A tryptophan in a loop of the target, a protein-tyrosine-phosphatase from an unclassified Candidatus Cloacimonas, offers its broad ring to a helical minibinder of 71 residues. Every structure and binding change discussed here is a computer prediction rather than an observation.

Target sequence: MSRILFVCTANICRSPMAEYYFKKLVEENGLNFDVKSAGFLESNQPISENSRLVLLENGIDASAHVSTKINEEVIYGSWLILTMTESHKLGILDKYQNAKLKTFTLSEFSGLKKDIGDPYGMGLKEYRKTYELIKQRCDLIFDKLTK

Starting binder: SAELIERLEAEVRDLIMKPPGPGIQGDYEALRRRVEEALKTGSPEEQAILRQMLASLEQMNEFRQRVHENQ

Structure prediction before any mutation:
């Protein structure tokens, strides 16, 4: 079992950026483990246009992304769960107490402190800033997991 | 006891967050043994938690082995 799960509220803004960036890191390094993302809201929603554009600016095509609502399969089928905020972490643990051992915030796991703020309803510039914060943490996490 | 369970849980989380390095395999093996030993005398509720700890440790070890094999 090698799945890493990234989590945010709707799975259309923040966690797809993490998923697709981390997939790029995995592919570029010839590794073989699974990367997914999920959220607390409805499944089958497309990635936000601003997240898609920011990823595309960085050479990453996420146009096929559809949101996944958190469920038992994605939670218990993942060995490591990384949330954008402390609130997301607590929300998972409220329903899935058995995930406590493997659920951390993205910042916590990367040795940084600041939660990843929600860019929803803001312009492309804020989405780019959000992407850079996510990328920074993903780079640190990837290095930690692969050293 | 509840204190032992909490202590073991914290150690498992710390090991999962710990970067690879000298002694990590020994730390994994020592912690796994302590959890297995606690299983022998735990209540049914404690045993359920301890089995989840073993599952998380096994998944972490498997992941680290896969990364090592691909380098």

That tryptophan is the target's Trp79. Each step alters the parent, meaning the best design so far. Replaced residues belong to the binder, and their contact partners to the target.

We begin with Val67→Thr in helix 3, where the valine rests against Thr146. Predicted binding by the variant trails that of the parent, which stays. The model cannot place the variant reliably. Threonine trades a methyl for a hydroxyl, so the position may need a fully nonpolar side chain.

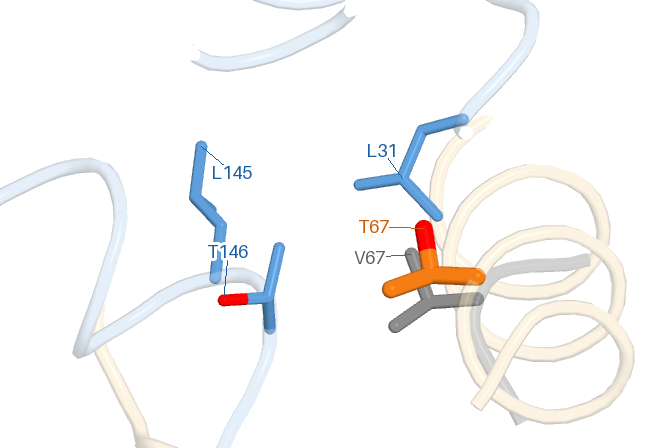
Val67→Thr near target Leu31, Leu145 and Thr146, with the old side chain gray, the new one orange and the target's residues blue. Dashes in these pictures mark polar contacts in a single prediction; the text follows the consensus of the predictions, so the two can differ.

Ser56→Val changes a helix 3 residue that grazes Leu101. For predicted binding, it is essentially inconsequential and is not kept. Valine does settle against Leu101, but that contact apparently adds little.

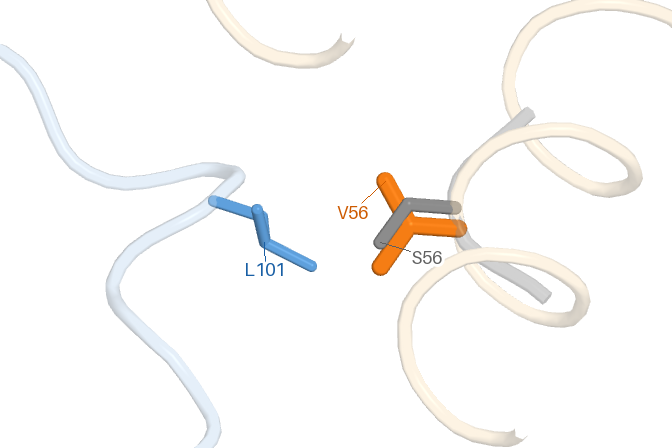
Ser56→Val beside target Leu101.

Phe63→Met replaces a helix 3 ring lying against Phe33, Trp79 and Leu145. From what the model says, it likely diminishes binding greatly, so phenylalanine stays. No dependable arrangement emerges. A flexible chain probably fills this hydrophobic patch less well than a flat ring.

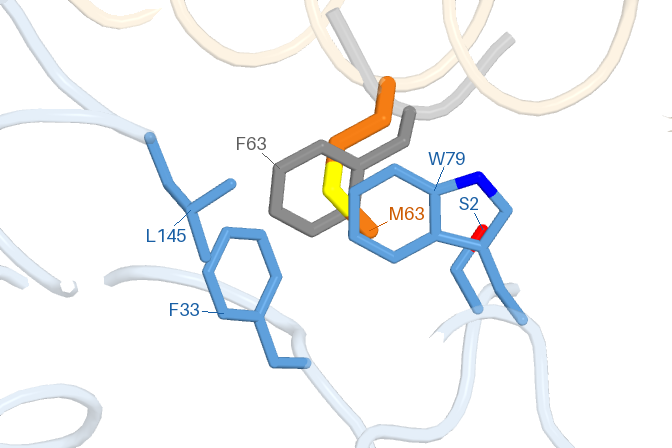
Phe63→Met among target Phe33, Trp79 and Leu145.

Next comes Arg13→Glu in helix 1. The arginine forms a salt bridge with Glu108, hydrogen-bonds to the backbone of Lys100 and Thr103, and leans on Leu101 and Phe104, though it sits near the like charge of Lys89. Predicted binding falls far below the parent's, and the variant, whose placement is uncertain, is dropped. Glutamate cannot donate those hydrogen bonds and would presumably repel Glu108.

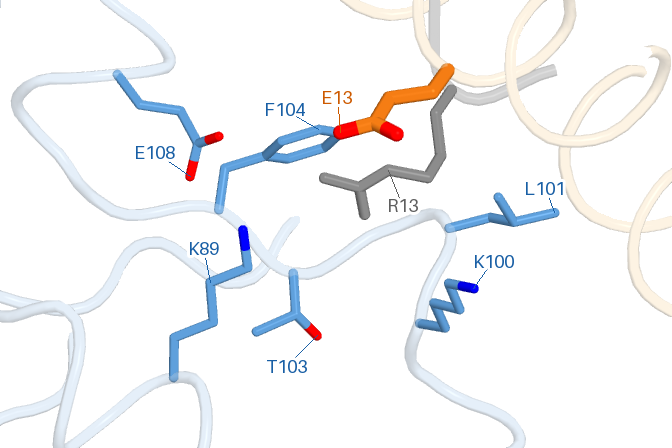
Arg13→Glu with target Lys89, Lys100, Thr103 and Glu108.

Gln59→Val/Arg66→Lys alters two helix 3 residues, the first touching Trp79 and the second brushing Met1, Ser2 and Asn32. The pair is predicted to be very harmful and is discarded. With no trustworthy complex, we cannot divide the blame, although β-branched valine generally suits helices poorly.

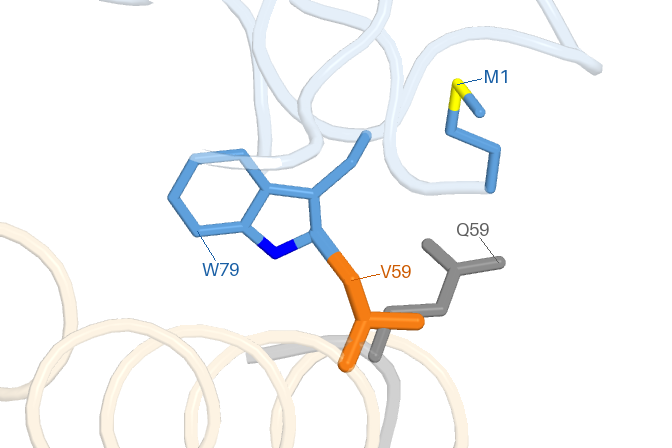
Gln59→Val near target Met1 and Trp79.

In Met53→Ala/Asn70→Gln, also in helix 3, the methionine skims Leu101 and the asparagine meets Leu31. The model says the pair likely enhances binding greatly, and this variant becomes the parent. Ala53 remains marginal, while Gln70 keeps Leu31, reaches Asn32 and hydrogen-bonds to its backbone. The longer reach may help, but neither replacement is tested alone.

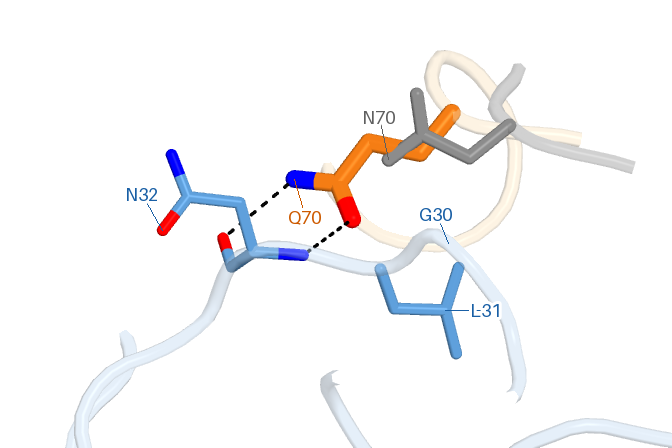
Asn70→Gln beside target Leu31 and Asn32.

Gln59→Asp revisits the glutamine lying against Trp79. Predicted binding surpasses the parent's, and aspartate is carried forward. It still touches Trp79, so the contacts do not explain the gain. Attraction to the nearby target Lys102 is possible, though no salt bridge appears.

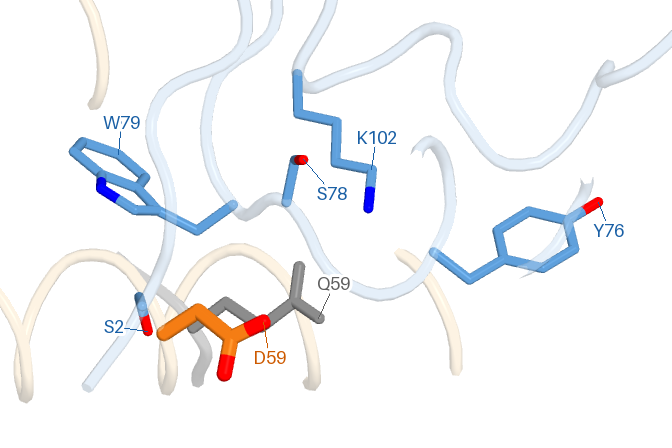
Gln59→Asp near target Trp79 and Lys102.

Now consider Ile16→Phe/Pro19→Ala/Ala53→Leu/Gln70→Lys. Ile16, in helix 1, contacts Phe104 and Phe109, and Pro19, in the following loop, contacts Lys144. Ala53 grazes Leu101, while Gln70 holds Leu31 and Asn32. The combination is predicted to be severely harmful, and the parent stands. The model finds no convincing fit. Crowding at 16 or a loosened loop could contribute, but the causes are inseparable.

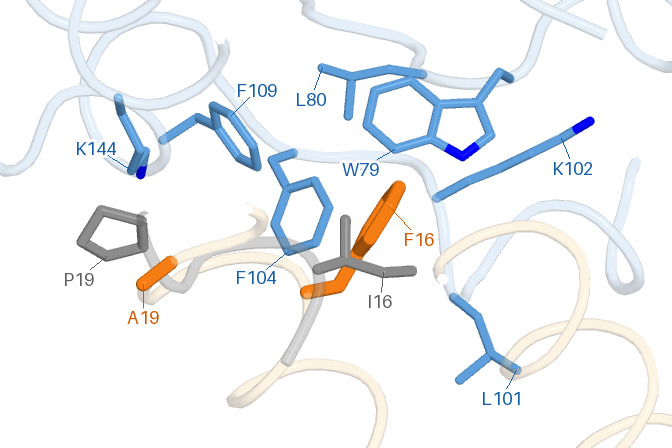
Ile16→Phe/Pro19→Ala with target Phe104, Phe109 and Lys144.

Arg13→Tyr/Arg66→Asn replaces both the arginine paired with Glu108 and the one skimming Met1 and Ser2. According to the model, binding likely diminishes sharply, so neither is kept. Tyr13 hydrogen-bonds to Lys89 and Glu108 and retains Leu101 and Phe104, but lacks the salt bridge and backbone bonds. Asn66 has no lasting partner, and binder residues 16, 19 and 70 lose contacts. The earlier glutamate result makes position 13 the likelier cause.

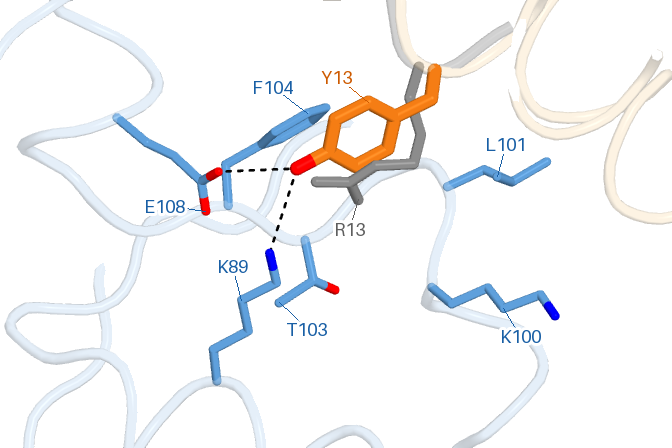
Arg13→Tyr with target Lys89, Leu101, Phe104 and Glu108.

Pro20→Leu changes a loop residue resting on Lys147. Computed binding exceeds the parent's, making this the new parent. Leu20 lies against Leu145 and forms a backbone-to-backbone hydrogen bond with Lys144, although the binder's Pro19 loses its packing there. Unlike proline, leucine has a backbone NH to donate, which may help alongside its hydrophobic side chain.

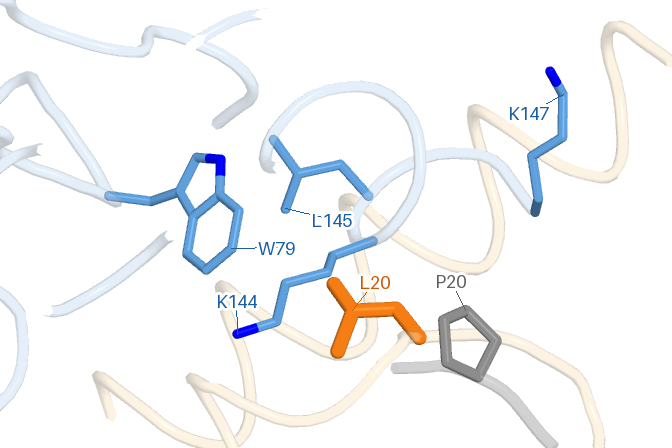
Pro20→Leu near target Lys144, Leu145 and Lys147.

Val67→Ala shortens a side chain that now touches Phe33 and Thr146. It is predicted to be harmful, so valine stays. Alanine keeps Phe33 but loses Thr146, while the binder's Gln70 trades packing on Asn32 for another hydrogen bond. Taken with threonine, this suggests that both bulk and nonpolar character matter here.

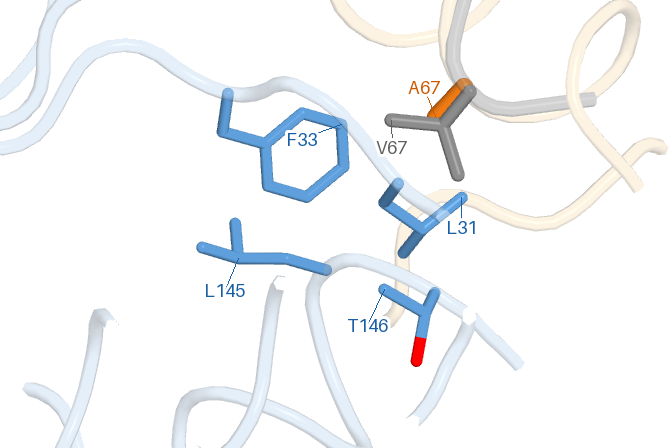
Val67→Ala near target Phe33 and Thr146.

In Leu20→Lys/Ala53→Leu, the old residues are the leucine engaging Lys144 and Leu145 and the alanine at the edge of Leu101. The model expects much weaker binding, and the pair is dropped. Yet Lys20 keeps leucine's contacts and adds Thr146 and Lys147, Leu53 presses on Leu101, and binder residues 19, 52 and 56 gain contacts. None of this explains the loss, though a positive charge beside the target's lysines could be costly.

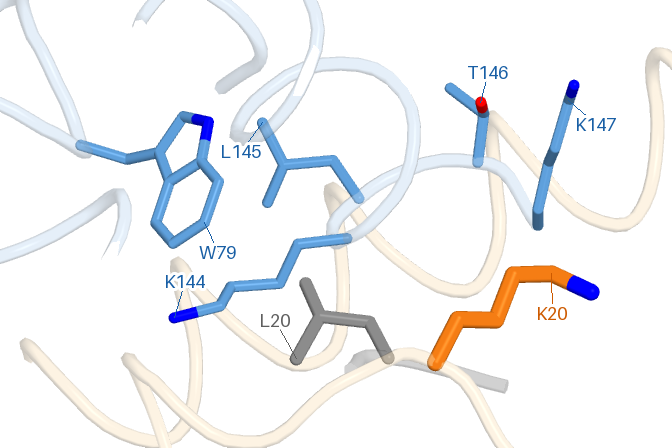
Leu20→Lys among target Lys144, Leu145, Thr146 and Lys147.

Ile16→Leu/Gln52→Asn/Ser56→Val/Arg66→Asp spans helices 1 and 3. Ile16 contacts Phe104 and Phe109, and Gln52 contacts Asn98. Ser56 brushes Leu101 and Lys102, and Arg66 brushes Ser2 and Asn32. Predicted binding surpasses the parent's, and all are carried forward. Leu16 keeps Phe104 and exchanges Phe109 for Trp79 and Lys102. Asn52 adds a hydrogen bond to the Asn98 backbone, Val56 meets Leu101, and Asp66 stays peripheral. The binder's Glu62 loses a bond to the Met1 backbone. Val56 alone made little difference earlier, so the gain may depend on the others.

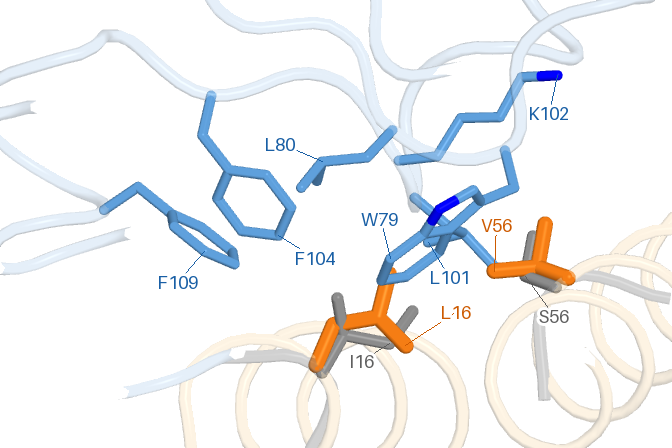
Ile16→Leu/Ser56→Val with target Trp79, Leu101, Lys102 and Phe104.

Asn52→Ser/Phe63→Met alters the partner of Asn98 and the ring now touching Ser2, Ile4, Phe33, Trp79 and Leu145. The pair is predicted to be strongly harmful and is set aside. Ser52 keeps the hydrogen bond but not the packing, Met63 loses Ile4, and the binder's Val56 slips off Leu101. Methionine's earlier showing alone suggests that losing the ring matters most.

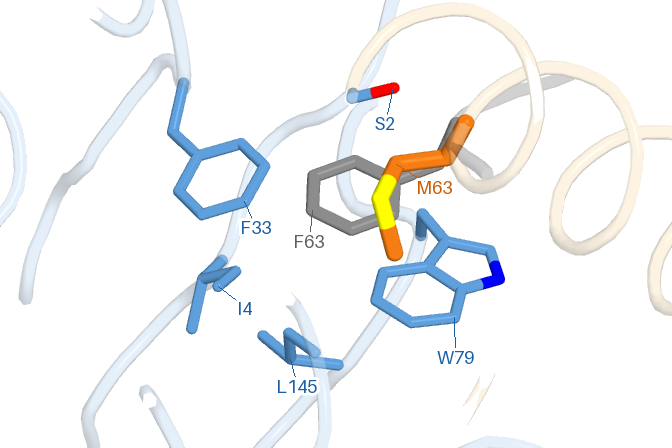
Phe63→Met among target Ile4, Phe33, Trp79 and Leu145.

Lys18→Arg changes a loop residue that scarcely reaches Lys144. From what the model says, it likely has little effect on binding, and lysine stays. Arginine is equally peripheral and carries the same charge, which probably explains the tie.

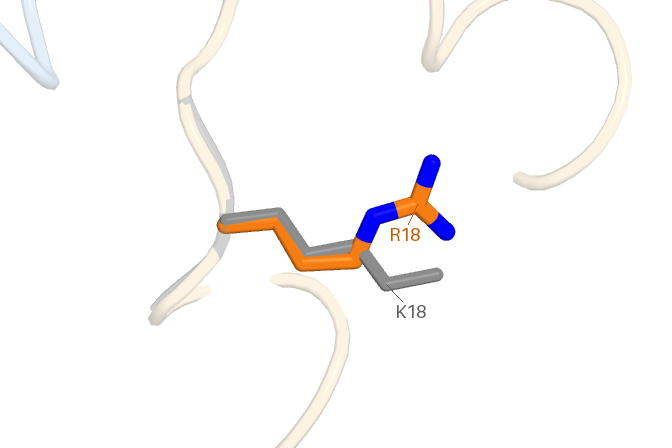
Lys18→Arg, with no target residue close enough to be drawn.

Pro19→Val alters the neighboring loop residue, now only lightly touching Lys144. Predicted binding trails the parent's by far, so proline stays. The variant cannot be positioned with confidence. So slight a contact hardly explains this, and proline's rigid ring may instead shape the loop.

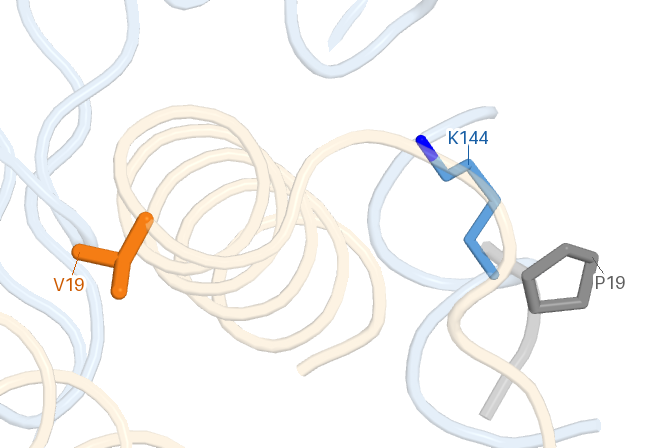
Pro19→Val, laid onto the parent's pose, near target Lys144.

The best design therefore carries Ile16→Leu/Pro20→Leu/Gln52→Asn/Met53→Ala/Ser56→Val/Gln59→Asp/Arg66→Asp/Asn70→Gln. Its interface is confidently modelled, and it is predicted to bind far better than the start.

Final binder: SAELIERLEAEVRDLLMKPLGPGIQGDYEALRRRVEEALKTGSPEEQAILRNALAVLEDMNEFRQDVHEQQ

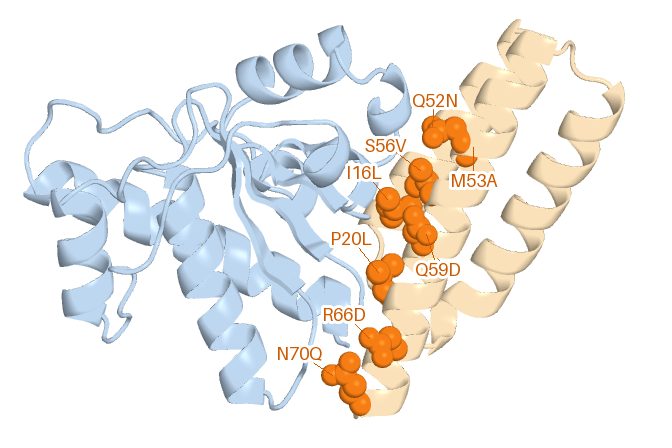
The final complex, with the target pale blue, the binder pale orange and side chains that differ from the start as orange spheres.

What does this target want? The predictions favor an aromatic ring at binder position 63 against the target's Phe33, Trp79 and Leu145, and arginine at 13 for the target's Glu108 and neighboring backbone. They favor valine at 67, proline at 19, leucine at 20 and aspartate at 59. Leu16, Asn52 and Gln70 of the binder also make useful-looking contacts, though each arrives only in combination, and its Val12, Met17 and Met60 supply hydrophobic packing that goes untested.

The predictions argue against reversing the charge at 13, removing the ring at 63, putting valine in place of proline at 19, or making 67 smaller or more polar. Lysine at 20 and leucine at 53 are suspect only in combination, where they show that extra contacts need not mean stronger predicted binding.